The target is a DUF1858 domain-containing protein from Thermoflexus, possibly a single domain of it, and the binder is a helical miniprotein of 94 residues.

Target sequence: MIDPEWSIEELMERYPASREILVRYGMWCPVCTLSGLETLADAARVYGVEIERLIREIESKARASS

Starting binder: SRREELIQLALKILREKAKAMGFSEEQTKAVLFYFLRTMVVFEKLGISAEEGEKLKERVRREVEASEDPEERKLGEGQHEAFSYAVNIVKAAEN

The predicted pose of the binder on its target:
Amino acid sequence: MIDPEWSIEELMERYPASREILVRYGMWCPVCTLSGLETLADAARVYGVEIERLIREIESKARASS
Amino acid sequence: SRREELIQLALKILREKAKAMGFSEEQTKAVLFYFLRTMVVFEKLGISAEEGEKLKERVRREVEASEDPEERKLGEGQHEAFSYAVNIVKAAEN
């Protein structure tokens, strides 16, 4: 359900639980100027994180929170 | 390449600046990764120097709007990182 080409802003809006996962990976920060332009895939690539694993962790967290 | 050399130089300088600002190792990494994330976005979208300057002003405003002193301090480091990214784009246009 999560699209790796969503912007970070869109991801966080649709899946608020993603913020905790992004924080855990060091991807979330207080200055958000690029969050509407940067995709989840872009951030994953910079951090060397496997995108499928990142998506699974976000989805798992979202289920646990519901 | 010249771009890669400028990126490596910026990483070195940003690390030194973060330490001088009293950032922890984790905060320093956040600044360095923010720089790299900015460069990826700039490359992907073909951001011009002019566009980069406009986005940099938005970063400045976000930092100025922060009410938490610790977040504002980290935001200042992020603004520095953004400035180096814009400068690299400027160098490529010259």
């Amino acid at each position: 359900m999560i699209d790796p080409e969503w912007s970070i802003e869109e991801l966080m809006e649709r899946y608020p639980a993603s913020r905790e996962i992004l924080v855990r990976y060091g991807m979330w920060c207080p200055v958000c100027t690029l969050s509407g332009l940067e995709t989840l895939a872009d951030a994953a690539r910079v951090y060397g994180v496997e995108i499928e694993r990142l998506i699974r962790e976000i989805e798992s967290k979202a289920r646990a929170s519901s | 390449s010249r771009r890669e050399e400028l990126i490596q130089l910026a990483l070195k300088i940003l690390r030194e600046k973060a330490k001088a600002m009293g950032f922890s190792e984790e905060q320093t990494k956040a600044v360095l990764f923010y720089f790299l994330r900015t460069m990826v976005v700039f490359e992907k979208l073909g951001i011009s120097a002019e566009e980069g300057e406009k986005l940099k002003e938005r970063v400045r405003r976000e930092v100025e709007a922060s009410e938490d002193p610790e977040e504002r301090k980290l935001g200042e480091g992020q603004h520095e990182a953004f400035s180096y990214a814009v400068n690299i784009v400027k160098a490529a246009e010259n």

The site centers on a largely hydrophobic stretch of the target from Met27 to Leu37, flanked by acidic Glu38 and Asp42 and by Val46 and Tyr47. All structures here are modeled, so every effect on binding is a prediction rather than a measurement. Each step mutates the incumbent, the best design so far.

## Step 1: F33Y

Binder Phe33, on helix 2, rests against target Val46 and Tyr47. The F33Y mutation is predicted to spare affinity, and the incumbent stays. Tyrosine keeps the same partners, suggesting that the ring does the work and the hydroxyl adds little.

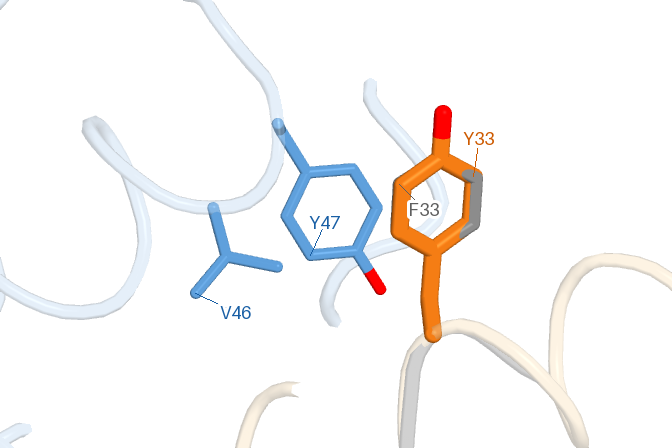
F33Y beside target Val46 and Tyr47, with the old side chain gray, the new one orange and target residues blue. These views use one predicted model apiece and draw its polar contacts as dashes; the discussion ignores those that don't recur across predictions.

## Step 2: V59T

Binder Val59, on helix 3, touches target Val31 and Thr33. The computed binding call for V59T is a gain, making it the incumbent. Threonine keeps the Val31 contact and hydrogen-bonds to target Thr33. A polar residue of valine's shape probably suits this hydroxyl-bearing neighbor.

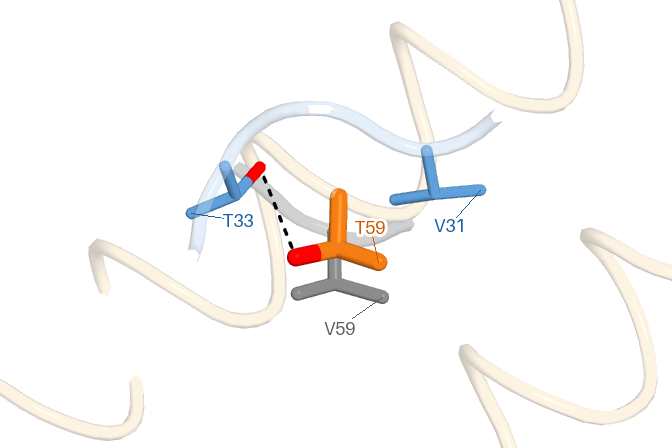
V59T with target Val31 and Thr33.

## Step 3: R37D, E62Q, F82L

Binder Arg37 forms a salt bridge with target Glu38, hydrogen-bonds to the Met27 backbone and lies against Val46 and Tyr47. Binder Glu62 hydrogen-bonds to target Cys32 and Thr33, while Phe82 touches Thr33. This variant falls far below the incumbent in predicted binding and is dropped. No reliable complex emerges. Aspartate near Glu38 could be repulsive, but the mutations cannot be judged separately.

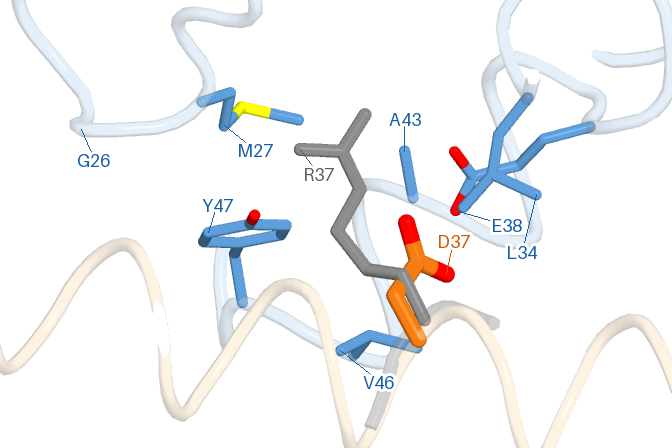
R37D with target residues including Met27, Glu38, Val46 and Tyr47.

## Step 4: L55Q, E62Q

Binder Leu55, on helix 3, covers target Thr33 and Leu37, and Glu62 engages the backbone of target Cys32 and Thr33. The pair seems to hurt predicted binding badly and is discarded. The model cannot place the binder with confidence. Lost hydrophobic cover, weaker hydrogen bonding from a neutral amide, or both could be responsible.

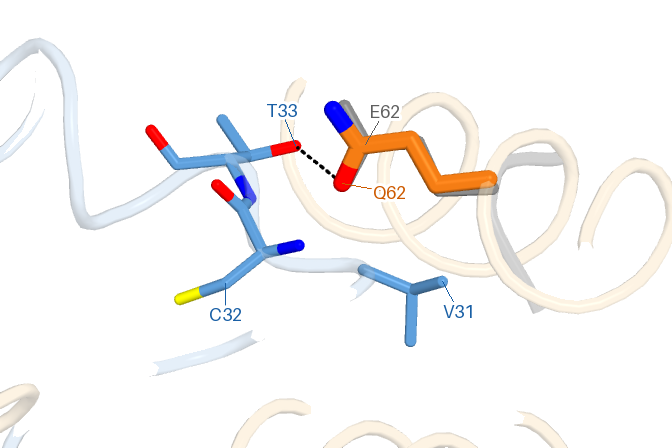
E62Q with target Val31, Cys32 and Thr33.

## Step 5: Q78L

Binder Gln78, on helix 4, touches target Cys29. When Q78L is introduced, the modeled complex is about as tight as before, so the incumbent holds. Leucine reaches target Pro30 and Val31, but binder Leu74 loses Pro30, perhaps an even trade.

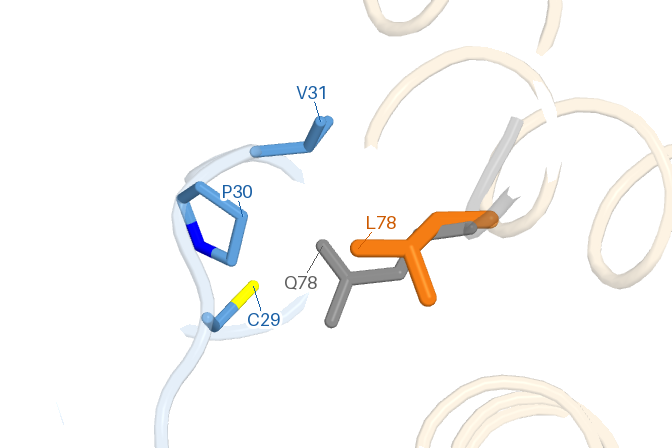
Q78L with target Cys29, Pro30 and Val31.

## Step 6: Y34W, R37L

Binder Tyr34 sits against target Cys29 and Leu34, and Arg37 bridges to target Glu38. The variant loses much of its predicted affinity and is set aside. Its placement is uncertain. Leucine cannot supply arginine's polar bonds, and tryptophan may be too bulky.

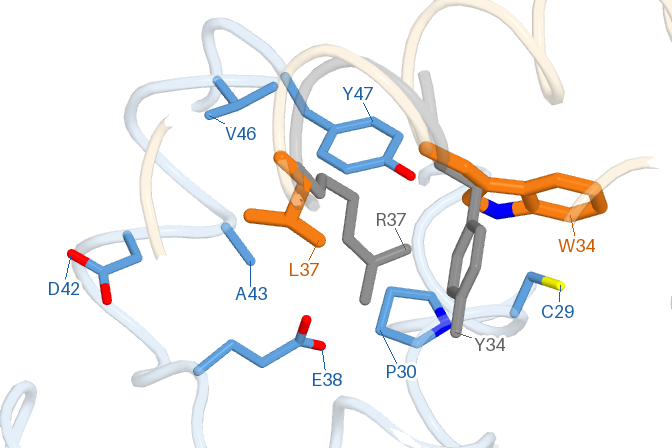
R37L and Y34W with target residues including Cys29, Pro30, Glu38 and Tyr47.

## Step 7: F33Y, T38L, Q78L, F82W

Binder Phe33 contacts target Val46 and Tyr47, Thr38 grazes Leu34, Gln78 meets Cys29, and Phe82 meets Thr33. Together these mutations boost predicted affinity, and all enter the incumbent. Binder Leu38 now presses on target Leu34, Leu78 on Cys29 and Val31, Trp82 on Thr33, and Tyr33 on Tyr47. Fuller coverage of the hydrophobic stretch is a plausible cause. F33Y and Q78L are neutral alone, which points to the other mutations or to the combination.

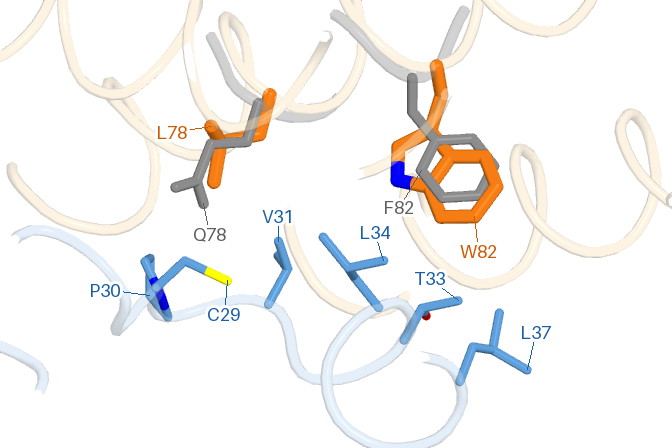
Q78L and F82W with target Cys29, Pro30, Val31, Thr33, Leu34 and Leu37.

## Step 8: V40I, R58Q, V63L

Binder Val40 lies against target Asp42 and Val46, while Arg58 and Val63 only brush Thr33 and Val31, respectively. The computed call is a loss, and the incumbent stays. Binder Gln58 gains a hydrogen bond to target Thr33, Ile40 keeps its partners, and Leu63 makes no lasting contact. However, binder Arg37 and Glu62 lose their bonds to the target backbone at Met27 and Cys32, which may outweigh the gain.

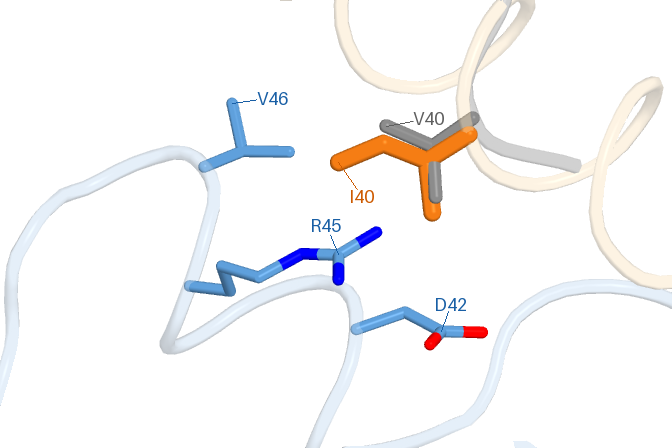
V40I with target Asp42, Arg45 and Val46.

## Step 9: Y33I, R37E, L55K

Binder Tyr33 leans on target Tyr47, Arg37 bonds to Met27, Glu38 and Tyr47, and Leu55 covers Thr33 and Leu37. This binder underperforms the incumbent by a wide predicted margin and is dropped. No dependable binding mode appears. Charge reversal beside target Glu38 is a likely contributor, though an aromatic ring and a hydrophobic contact residue are also replaced.

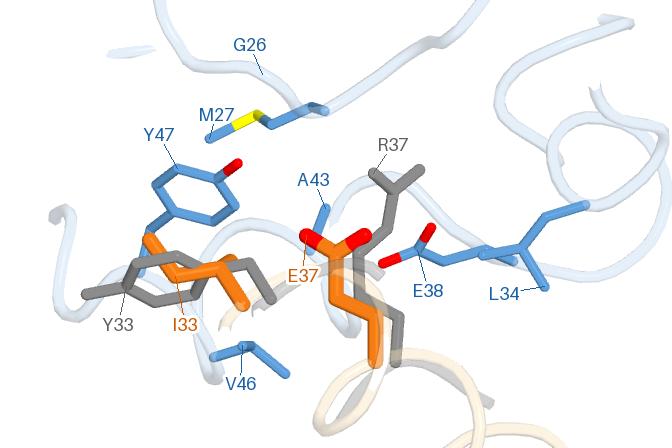
R37E and Y33I with target residues including Met27, Glu38, Val46 and Tyr47.

## Step 10: K44L, L55I

Binder Lys44 pairs with target Asp42, and Leu55 rests on Thr33 and Leu37. These changes seem to hurt greatly in the model and are not kept. The complex is poorly defined. Leucine cannot form the salt bridge, and isoleucine's branching may fit position 55 badly.

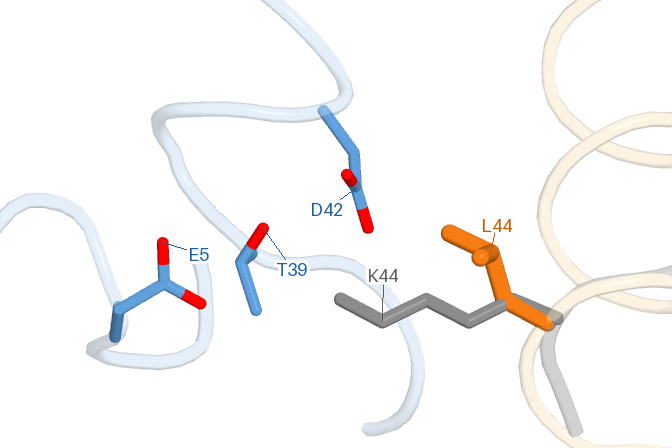
K44L, laid onto the earlier design's pose, with target Glu5, Thr39 and Asp42.

## Step 11: Y33R, K44V, R58Y, E71R

Binder Tyr33 contacts target Tyr47, Lys44 pairs with Asp42, Arg58 skims Thr33, and Glu71 touches Pro30. With these mutations, the predicted complex is far weaker, and the incumbent remains. There is no trustworthy arrangement to inspect. Losing Lys44 echoes step 10, but any of the changes could contribute.

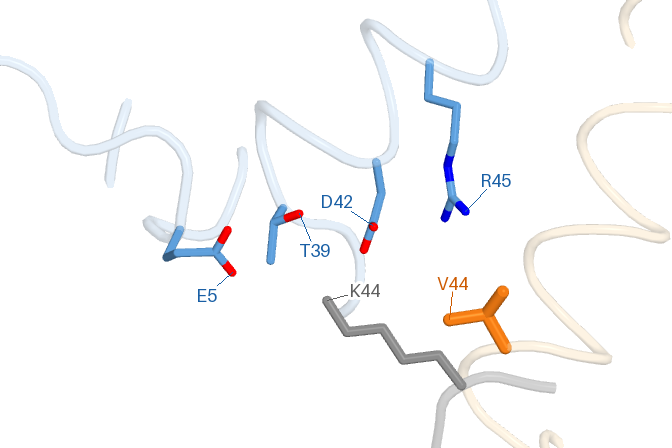
K44V with target Glu5, Thr39, Asp42 and Arg45.

## Step 12: L45K, S66I, L74Y

Binder Leu45 touches target Leu37, loop residue Ser66 has no stable partner, and Leu74 just reaches Pro30. The variant gains predicted affinity and becomes the incumbent. Binder Ile66 and Tyr74 both settle against target Pro30, while Lys45 retains Leu37, presumably through its aliphatic stem. Enclosing the proline ring may explain the gain, though no mutation is tested alone.

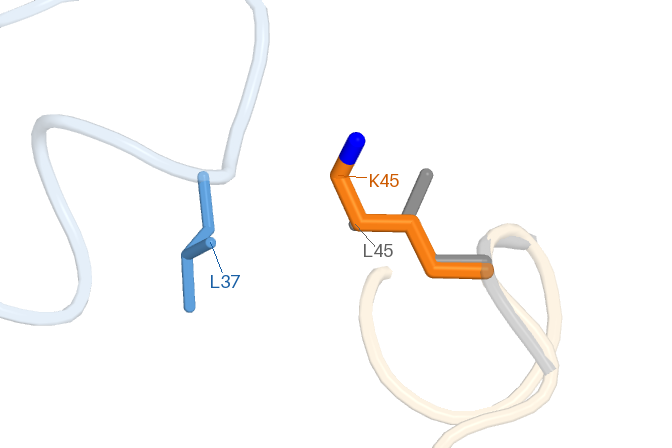
L45K with target Leu37.

## Step 13: L78K

Binder Leu78 lies against target Cys29 and Pro30. The L78K mutation compromises predicted affinity and is rejected. Lysine scarcely reaches Cys29, binder Ile66 and Tyr74 lose Pro30, and Thr59 loses a hydrogen bond to target Thr33. Since glutamine and leucine perform alike here in step 5, the trouble may be lysine's charge or length rather than polarity alone.

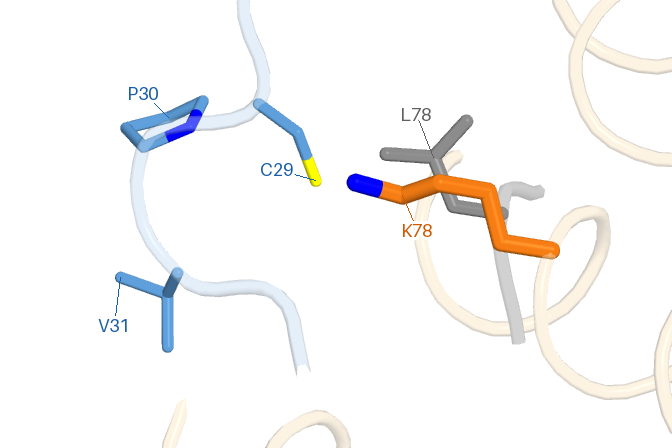
L78K with target Cys29, Pro30 and Val31.

## Step 14: E62D

Binder Glu62 touches target Val31 and hydrogen-bonds to the backbone of Cys32 and Thr33 and to the Thr33 side chain. The computed call for E62D is a loss, so glutamate stays. Aspartate keeps only the Val31 contact. It has the same charge but is apparently too short to make the hydrogen bonds.

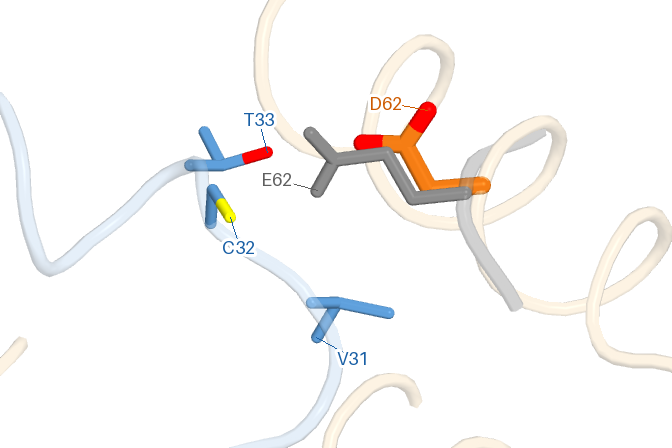
E62D with target Val31, Cys32 and Thr33.

## Step 15: Y33Q, V41L

Binder Tyr33 rests on target Val46 and Tyr47, and Val41 nestles among Leu34, Leu37 and Glu38. This binder trails the incumbent by far in predicted binding and is discarded. Binder Gln33 loses target Val46, Leu41 loses Glu38, and Lys45 slips off Leu37. The missing ring or crowding by leucine may matter, but these modest shifts do not fully explain so large a drop.

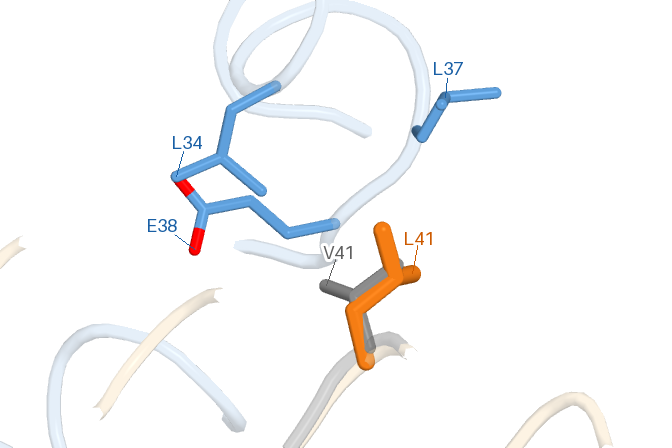
V41L with target Leu34, Leu37 and Glu38.

## Step 16: Q27E, E71M

Binder Gln27, on helix 2, has no consistent target contact, and Glu71, on helix 4, grazes target Trp28 and Pro30. The pair seems to help predicted binding and joins the incumbent. Binder Met71 packs against both rings, while Glu27 still has no steady partner. The flexible, nonpolar methionine is the likelier cause, although an indirect effect of Glu27 remains possible.

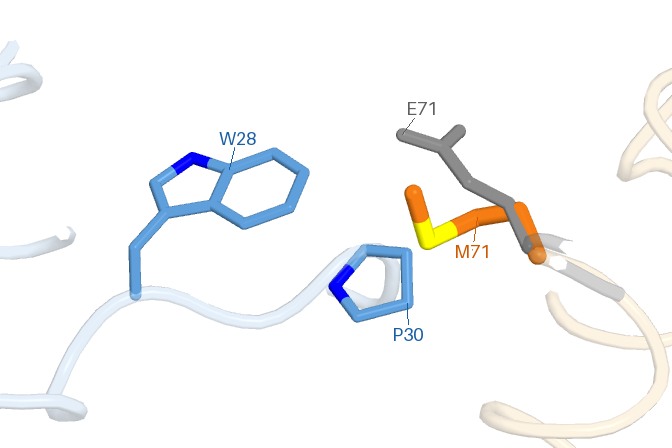
E71M with target Trp28 and Pro30.

## Step 17: E62K

Binder Glu62 still hydrogen-bonds to target Cys32 and Thr33. When E62K is introduced, the modeled complex is weaker, and the incumbent stands. Lysine touches only target Val31, and binder Met71 and Trp82 lose Trp28 and Leu34, respectively. Lysine cannot accept hydrogen bonds, so, together with E62D, this suggests a need for both reach and an acceptor.

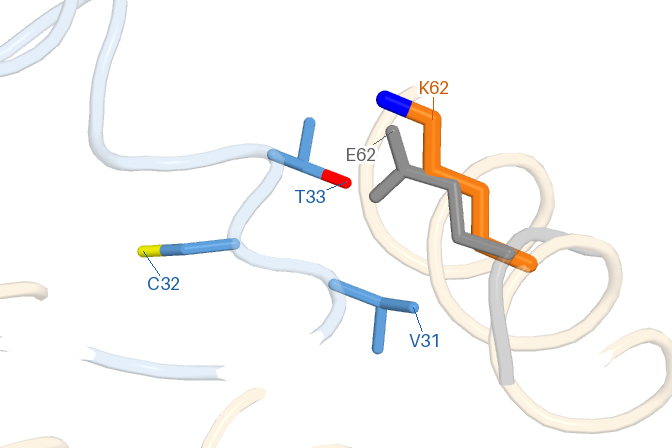
E62K with target Val31, Cys32 and Thr33.

## What the target wants

The best design is the incumbent from step 16, which has a confidently modeled interface and far better predicted binding than the start. It carries Q27E, F33Y, T38L, L45K, V59T, S66I, E71M, L74Y, Q78L and F82W.

Final binder: SRREELIQLALKILREKAKAMGFSEEETKAVLYYFLRLMVVFEKKGISAEEGEKLKERTRREVEAIEDPEMRKYGEGLHEAWSYAVNIVKAAEN

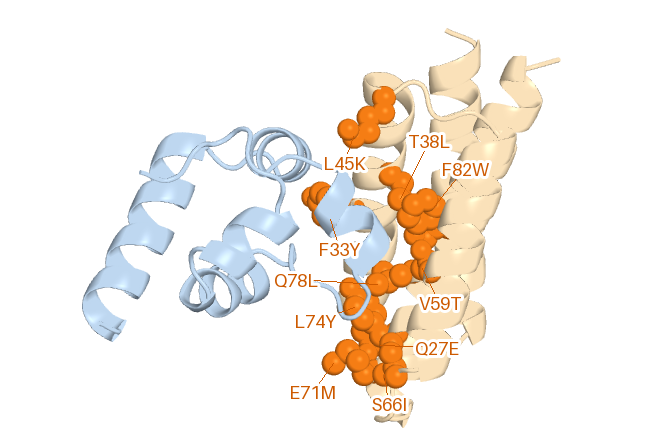
The final complex, with the target pale blue, the binder pale orange and side chains that differ from the start as orange spheres.

The predictions favor broad nonpolar coverage of the target's hydrophobic stretch. Binder Ile66, Met71, Tyr74 and Leu78 surround target Pro30, while Tyr34, Leu38, Val41, Leu55 and Trp82 cover the region of Thr33, Leu34 and Leu37. An aromatic ring at binder position 33 suits target Val46 and Tyr47. Threonine at binder position 59 is also favored, although it is not among the final model's contacts.

They also favor precise polar anchors: binder Glu62 for the target backbone at Cys32 and Thr33, Arg37 for Glu38, Met27 and Tyr47, and Lys44 for Asp42. Single mutations argue against shortening Glu62, reversing its charge or placing lysine at binder position 78. Replacing binder Arg37, Lys44 or Leu55, or removing the ring at position 33, always accompanies a large predicted loss. These are best left in place, though that evidence comes only from combined mutations.